Researcher: The target is a CdiI immunity protein domain-containing protein from Actinoplanes, and the binder is a nanobody.

Target sequence: MAELEARSALQKVRDLLQSYVMDAGGMQGVRAEFEHTAQATTRFLRQELDALESVLADELPPGTLLRLVEDDANWGLDDPSDAGAAAFLREVADILRSVIDSAR

Starting nanobody: EVQLVESGGGLVQPGGSLRLSCAASGRTKGVILMGWFRQAPGQEREFVALIKILSGLTDYSDSAKGRFTISRDNAKNTVYLQMNSLKPEDTGVYFCAARVKGPPSSFYWGQGTQVTVSS

Predicted starting complex, target first:
């Protein structure tokens, strides 16, 4: 059960990155994608934020976060490491949280 | 330019079942989210169910949980809403919606299909 829930959190983060981050053209584009989604509903966004925070809090195998960002966000990191990937994902989480908090 | 066509609505008795379909056509490559909303006369349109096209992740309104199931057939660009244990309060026009990735992303709506639950 816990193993399936961990895989689900990673799959939700992959979906989040592919849906809103890949090809967004920068963090302003990422925010715009979240805002357009939030106009209709925040229900998925809340679940995806929860999953993202869970992934960031977990002790994942080395390289997991870096591959996640490089593969599913297609984003060139200034620091191409798990630490750089975590910082990037934290920025995405901060933006997402801000958008959710501003939506009704 | 995505077109959404709903089907499967009708008249059923309380406790009955219906399966709605929504077929997407046109530039469907960027569709990331599809789902169902409904509107009763004199009421605002309300969320029923959503599905993420890439992951299959689903979400339901409180009223739909346990009774309705959304599913997808990506080969046909179609989503389904299986509605079981229907109640008179489920009566309304059911609209399909799709979100297409941007920038900026956009929403598309179908024409709606009538669902009537009555004795």
């Amino acid at each position: 059960m816990a193993e399936l829930e961990a895989r689900s959190a990673l799959q939700k983060v992959r979906d989040l990155l592919q849906s809103y981050v890949m090809d967004a053209g920068g963090m302003q584009g990422v925010r715009a994608e979240f805002e357009h989604t939030a106009q209709a509903t925040t229900r998925f966004l809340r679940q995806e934020l929860d999953a993202l925070e869970s992934v960031l809090a977990d002790e994942l195998p080395p390289g997991t976060l870096l591959r996640l960002v490089e593969d599913d966000a297609n984003w060139g990191l200034d620091d191409p490491s798990d630490a750089g990937a975590a910082a990037f994902l934290r920025e995405v989480a901060d933006i997402l949280r801000s958008v959710i908090d501003s939506a009704r | 330019e995505v077109q959404l066509v709903e089907s499967g609505g009708g008249l059923v008795q309380p406790g009955g079942s219906l399966r709605l379909s929504c077929a997407a056509s046109g530039r469907t490559k960027g569709v990331i989210l599809m789902g169902w909303f409904r509107q009763a006369p004199g009421q605002e349109r309300e969320f029923v169910a959503l599905i993420k096209i890439l992951s299959g992740l689903t979400d339901y309104s409180d009223s739909a949980k346990g009774r309705f199931t959304i599913s997808r057939d990506n080969a046909k660009n179609t989503v389904y809403l299986q509605m079981n244990s229907l109640k008179p309060e489920d009566t309304g026009v059911y609209f399909c919606a799709a979100r297409v990735k941007g920038p900026p992303s956009s929403f598309y709506w179908g024409q709606g299909t009538q669902v009537t639950v009555s004795s």

What is the site like?

Modeller: It is mostly helical, with a few loop residues, and mixes charged, polar and hydrophobic side chains. All structures and changes in binding here are computed by a model rather than measured. The starting nanobody has no reliable predicted placement on the target. Numbering runs sequentially along each chain, without an antibody scheme.

Researcher: What does L50V, in the nanobody's CDR2, do?

Modeller: It makes binding less likely, by the model. Valine shortens a hydrophobic side chain, but neither version is placed reliably enough for contacts to explain the result.

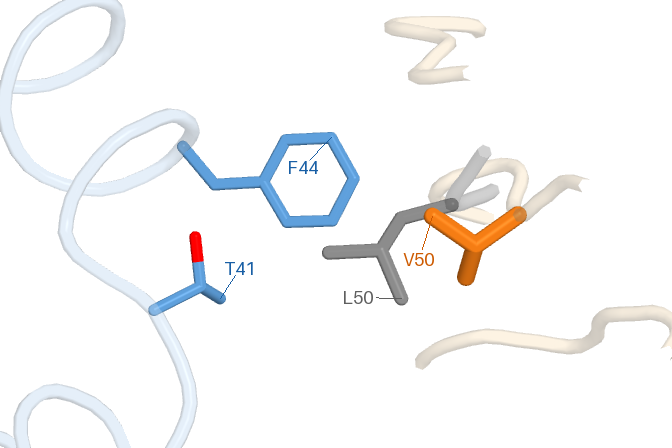
L50V is shown with target T41 and F44, with the old side chain gray, the new one orange and target residues blue. Throughout, dashed lines are the polar contacts of just the one model drawn; the description keeps to bonds found in a majority of the models.

Researcher: What about aromatic rings in CDR2, with L50Y and L57F?

Modeller: This design is also less likely to bind than the start. Its placement stays uncertain, and the effects of the two larger side chains cannot be separated.

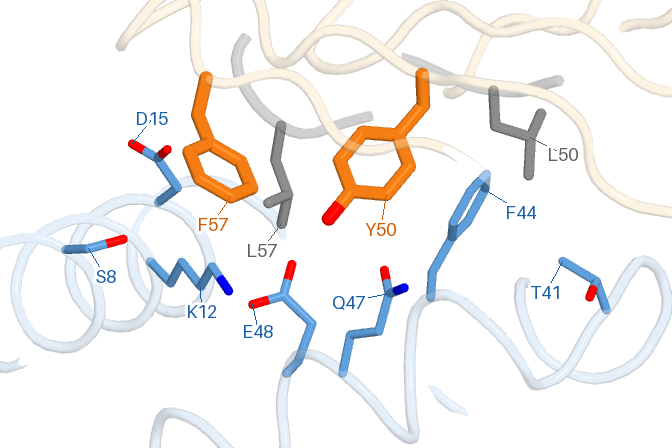
L50Y and L57F appear with target S8, K12, D15, T41, F44, Q47 and E48.

Researcher: And K52H, in the same loop?

Modeller: The predicted chance of binding falls. A long, positive side chain becomes a shorter, mostly neutral ring, with no dependable interface to show why that matters.

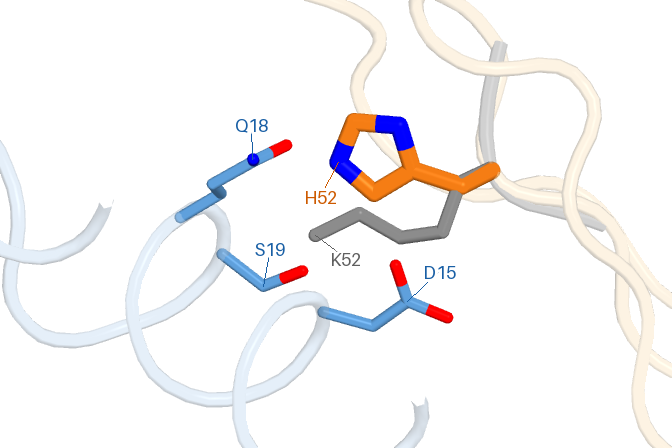
K52H is drawn with target D15, Q18 and S19, the old binder laid onto the new pose.

Researcher: How do L50T and L57I fare together?

Modeller: The model rates them less likely to bind than the starting leucines. Both replacements branch near the backbone and threonine adds a hydroxyl, but the nanobody still has no clear position.

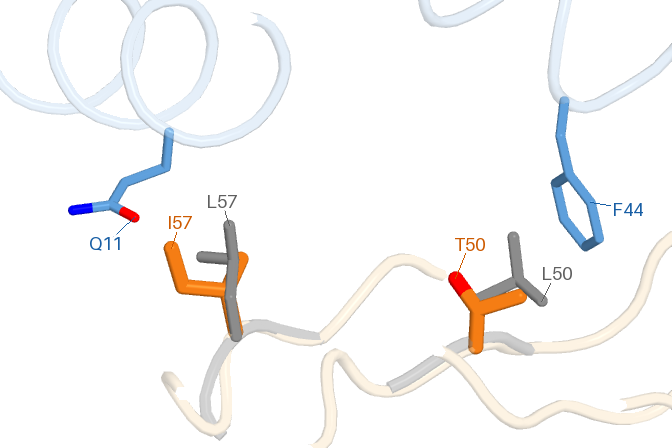
L50T and L57I are shown with target Q11 and F44, the old binder superimposed on the new pose.

Researcher: What happens with K52L and D59E, both in CDR2?

Modeller: Binding again becomes less likely, so the start remains the best design so far. Removing a positive charge and lengthening an acidic side chain leaves the placement unresolved.

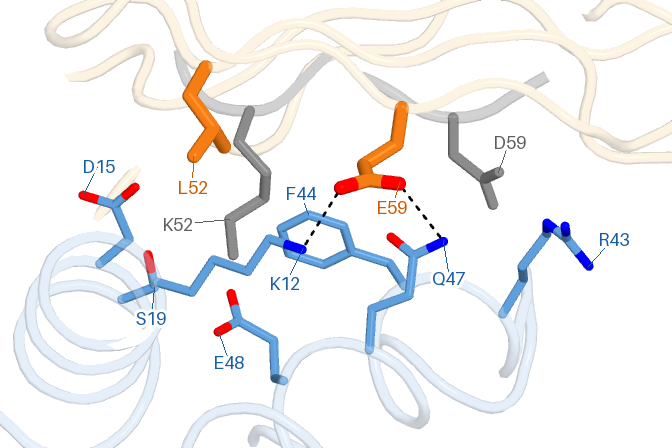
K52L and D59E appear with target K12, D15, S19, R43, F44, Q47 and E48.

Researcher: What about L54I in CDR2 with R99Q in CDR3?

Modeller: That design is far more likely to bind, by the model, and both substitutions carry forward. The nanobody now has a defined position, where its I54 rests against target D15 and Q18 and its Q99 hydrogen bonds to target T37. Neutral glutamine may fit this spot better than long, charged arginine, though neither substitution can take the credit alone.

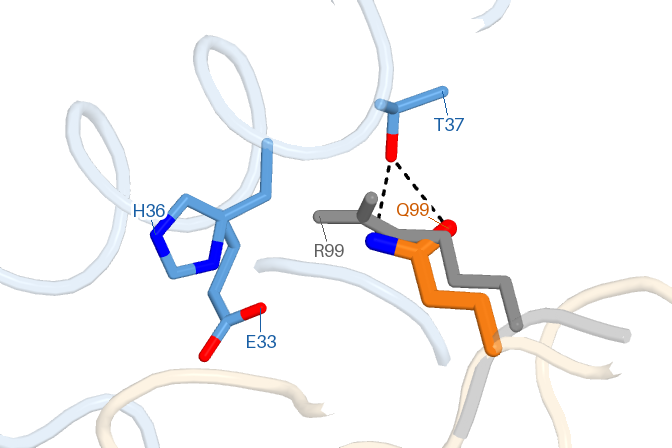
R99Q is shown with target E33, H36 and T37.

Researcher: On that background, what does K52M do?

Modeller: It raises the predicted likelihood of binding and is kept. Lysine formed salt bridges with target D15 and E48, hydrogen bonded to Y20, and lay against D15 and F44. Methionine instead packs against the aromatic Y20 and F44. Binder I32, L33 and I54 gain contacts with target E33, T37 and S19 respectively, while binder L33 leaves target F44 and binder S55 loses its hydrogen bonds to target D15. A flexible, nonpolar side chain may suit those rings because it avoids the cost of partly burying a charge.

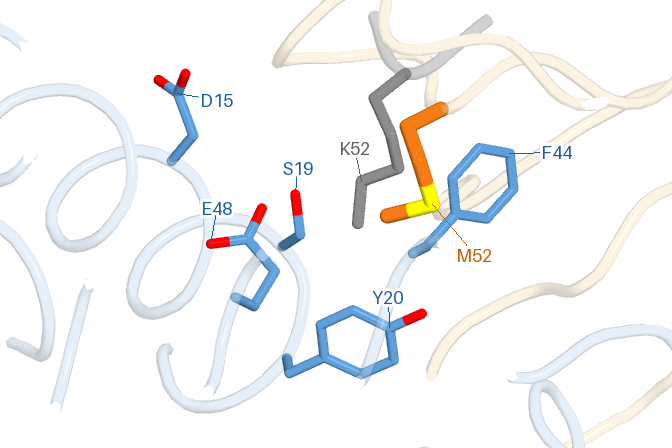
K52M appears with target D15, S19, Y20, F44 and E48.

Researcher: How does L33V in CDR1 do alongside D59I?

Modeller: The pair is far less likely to bind than the best design so far, and the model can no longer place it reliably. Binder L33 had touched target T37. Binder D59 had a salt bridge to target R43, a hydrogen bond to T41, and packing against R43 and F44. Isoleucine cannot supply those polar bonds, a plausible cause, although the shorter valine may contribute.

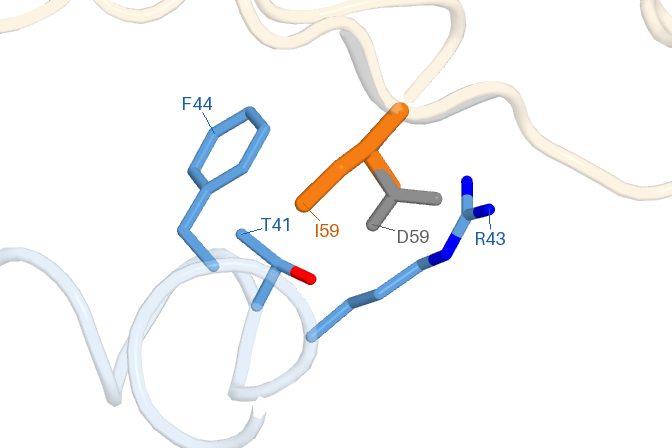
D59I is drawn with target T41, R43 and F44, the variant laid onto the earlier design's pose.

Researcher: And S55G in CDR2 with S105T in CDR3?

Modeller: Predicted binding becomes less likely. Glycine gives up most of serine's contact with target D15. Threonine keeps the hydrogen bond to target E33 and packs against E33 and H36, but loses the bond to H36. Other contacts shift both ways, including binder M52 leaving target Y20, so no single cause stands out.

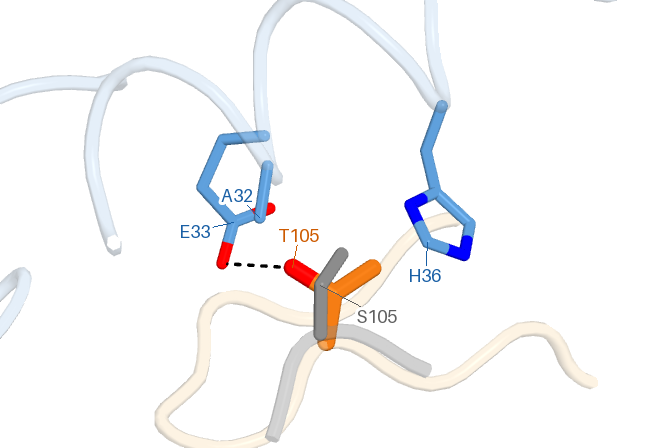
S105T is shown with target A32, E33 and H36.

Researcher: What comes of M52A with S106L in CDR3?

Modeller: This one is less likely to bind, by the model. Alanine still touches target F44 but no longer reaches Y20, and binder D59 loses its salt bridge to target R43, although binder L33 regains target F44. Leucine at 106 only grazes target H36, as serine did. Lost reach at 52 may be responsible.

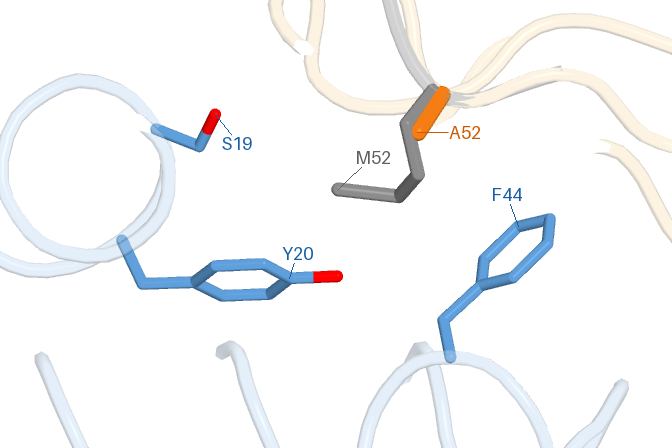
M52A appears with target S19, Y20 and F44.

Researcher: And M52N alone?

Modeller: The model makes binding far less likely. Where methionine lay against target Y20 and F44, asparagine leaves no trustworthy pose at all. A short, polar amide seems a poor partner for this aromatic patch.

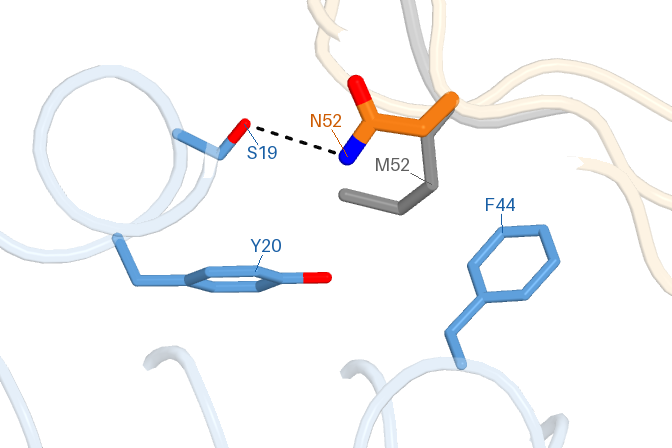
M52N is drawn with target S19, Y20 and F44.

Researcher: What about L57A in CDR2 with P103S in CDR3?

Modeller: Together they are more likely to bind, and this becomes the best design so far. Alanine retains leucine's contact with target F44. Position 103 stays marginal, brushing target E33 and H36 instead of D23 and A24. Binder S106 gains packing against target H36 and a hydrogen bond to Q39, while binder S105 loses its bonds to target E33 and H36, and binder L50 leaves target T41. Removing proline may let CDR3 settle differently, but neither substitution is isolated.

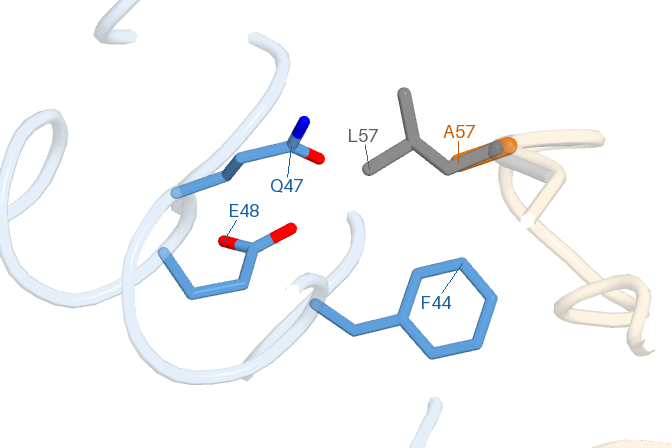
L57A is shown with target F44, Q47 and E48.

Researcher: How do I32L in CDR1 and V100S in CDR3 compare with that?

Modeller: They leave the design far less likely to bind, by the model. Binder I32 touched target S19, Y20 and E33, whereas leucine keeps only Y20. Position 100 hardly meets target E33 either way. Binder K101 also loses its packing against target Y20, and binder S106 its contacts with target H36 and Q39, despite a new backbone hydrogen bond from binder F107 to H36. Isoleucine's shape may matter, or serine may unsettle CDR3.

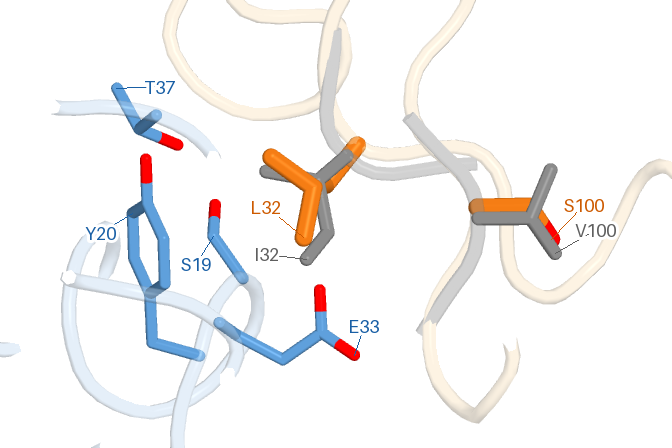
I32L and V100S appear with target S19, Y20, E33 and T37.

Researcher: What does I54S do by itself?

Modeller: The predicted likelihood of binding drops sharply. Serine trades packing against target D15 and Q18 for a hydrogen bond to S19, and binder K101 comes away from target Y20. Even polar target residues offer carbon surfaces to pack against, and the new bond apparently cannot replace that fit.

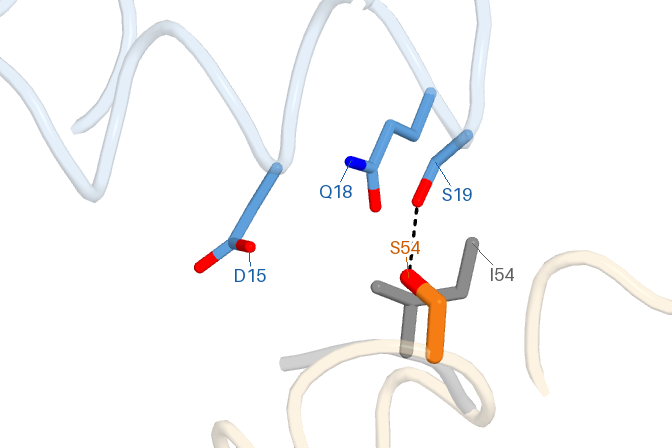
I54S is drawn with target D15, Q18 and S19.

Researcher: And I54N with S55T?

Modeller: This design is also far less likely to bind. Asparagine makes the same trade as serine, and binder K101 again loses target Y20. Threonine keeps contact with target D15 and adds R7. The resemblance to I54S suggests that polarity at 54 is the problem.

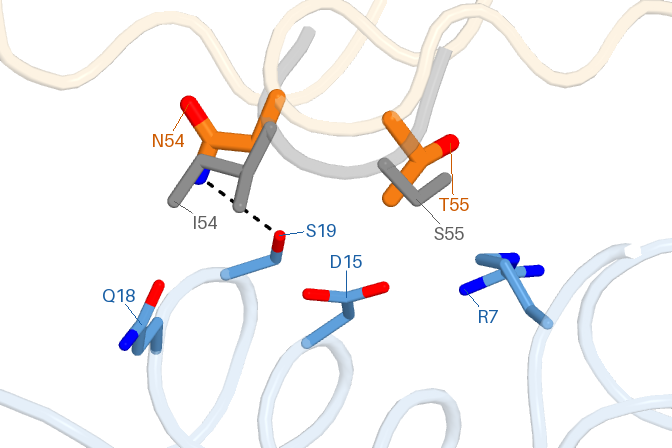
I54N and S55T are shown with target R7, D15, Q18 and S19.

Researcher: What about I54F with F107W in CDR3?

Modeller: By the model, it is less likely to bind. Phenylalanine still lies against target D15 and Q18, while tryptophan keeps contact with target A40 and adds a hydrogen bond to the H36 backbone. These contacts do not explain the decline, though the added bulk at either position might.

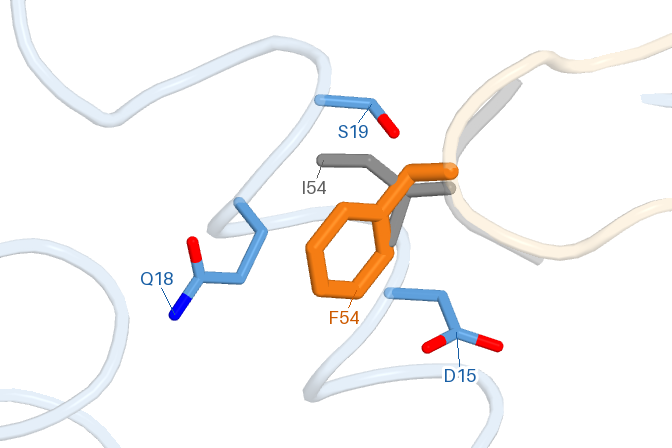
I54F appears with target D15, Q18 and S19.

Researcher: How do L33N and S106D fare?

Modeller: They lower the predicted chance of binding. Asparagine replaces leucine's packing against target T37 with a hydrogen bond. Aspartate stays against target H36 but loses the bond to Q39. Either loss could matter, and a new hydrogen bond must also repay the cost of displacing water.

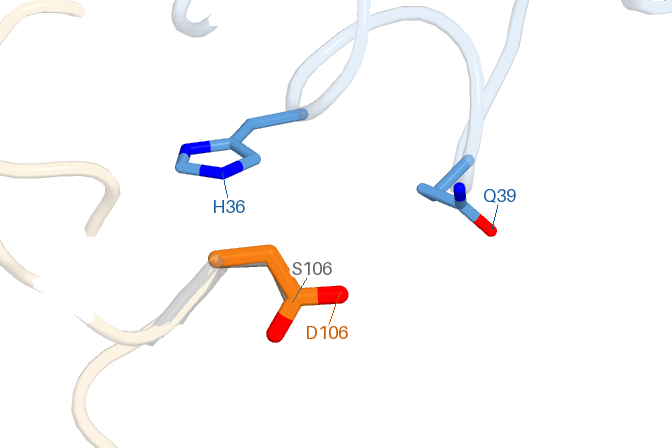
S106D is drawn with target H36 and Q39.

Researcher: And I54V with S106Y?

Modeller: It is about as likely to bind as the best design so far, which stays unchanged. Valine packs against target D15 and S19 instead of D15 and Q18. Tyrosine lies against target H36 and Q39 without serine's hydrogen bond. Both may be tolerated, or their effects may cancel.

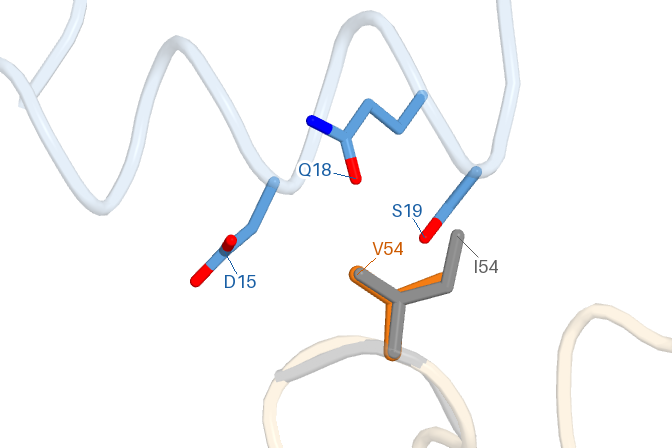
I54V is shown with target D15, Q18 and S19.

Researcher: Which design is best overall?

Modeller: The one carrying K52M, L54I, L57A, R99Q and P103S. By the model, it is far more likely to bind than the start, and its interface is confidently predicted.

Final nanobody: EVQLVESGGGLVQPGGSLRLSCAASGRTKGVILMGWFRQAPGQEREFVALIMIISGATDYSDSAKGRFTISRDNAKNTVYLQMNSLKPEDTGVYFCAAQVKGSPSSFYWGQGTQVTVSS

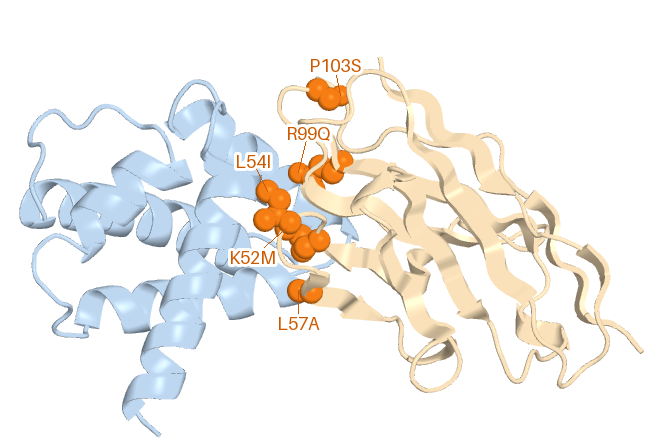
The whole final complex shows the target in pale blue and the binder in pale orange, with side chains that differ from the start as orange spheres.

Researcher: What does this target want from a binder?

Modeller: The predictions favor nonpolar packing from CDR1 and CDR2. Binder M52 spans target Y20 and F44, with binder L50 and a small A57 also against F44. Position 54 suits a branched hydrophobic side chain beside target D15, isoleucine or perhaps valine. Binder I32 covers target S19, Y20 and E33, and binder L33 meets target T37. The nanobody's framework F37 and CDR3 F107 add aromatic contacts with target A40.

The favored polar contacts pair acidic binder D59 with target R43 and T41, neutral binder Q99 with target E33 and T37, and binder S106 with target Q39. Binder K101 lies along target Y20 and hydrogen bonds to the backbone of Q18, S19 and M22, while the backbone of binder G102 bonds to target E33.

The predictions argue most directly against short polar side chains at binder positions 52 and 54. Paired substitutions also suggest caution about shrinking M52, removing the acid at 59, altering I32 or L33, or adding bulk at 54 and 107.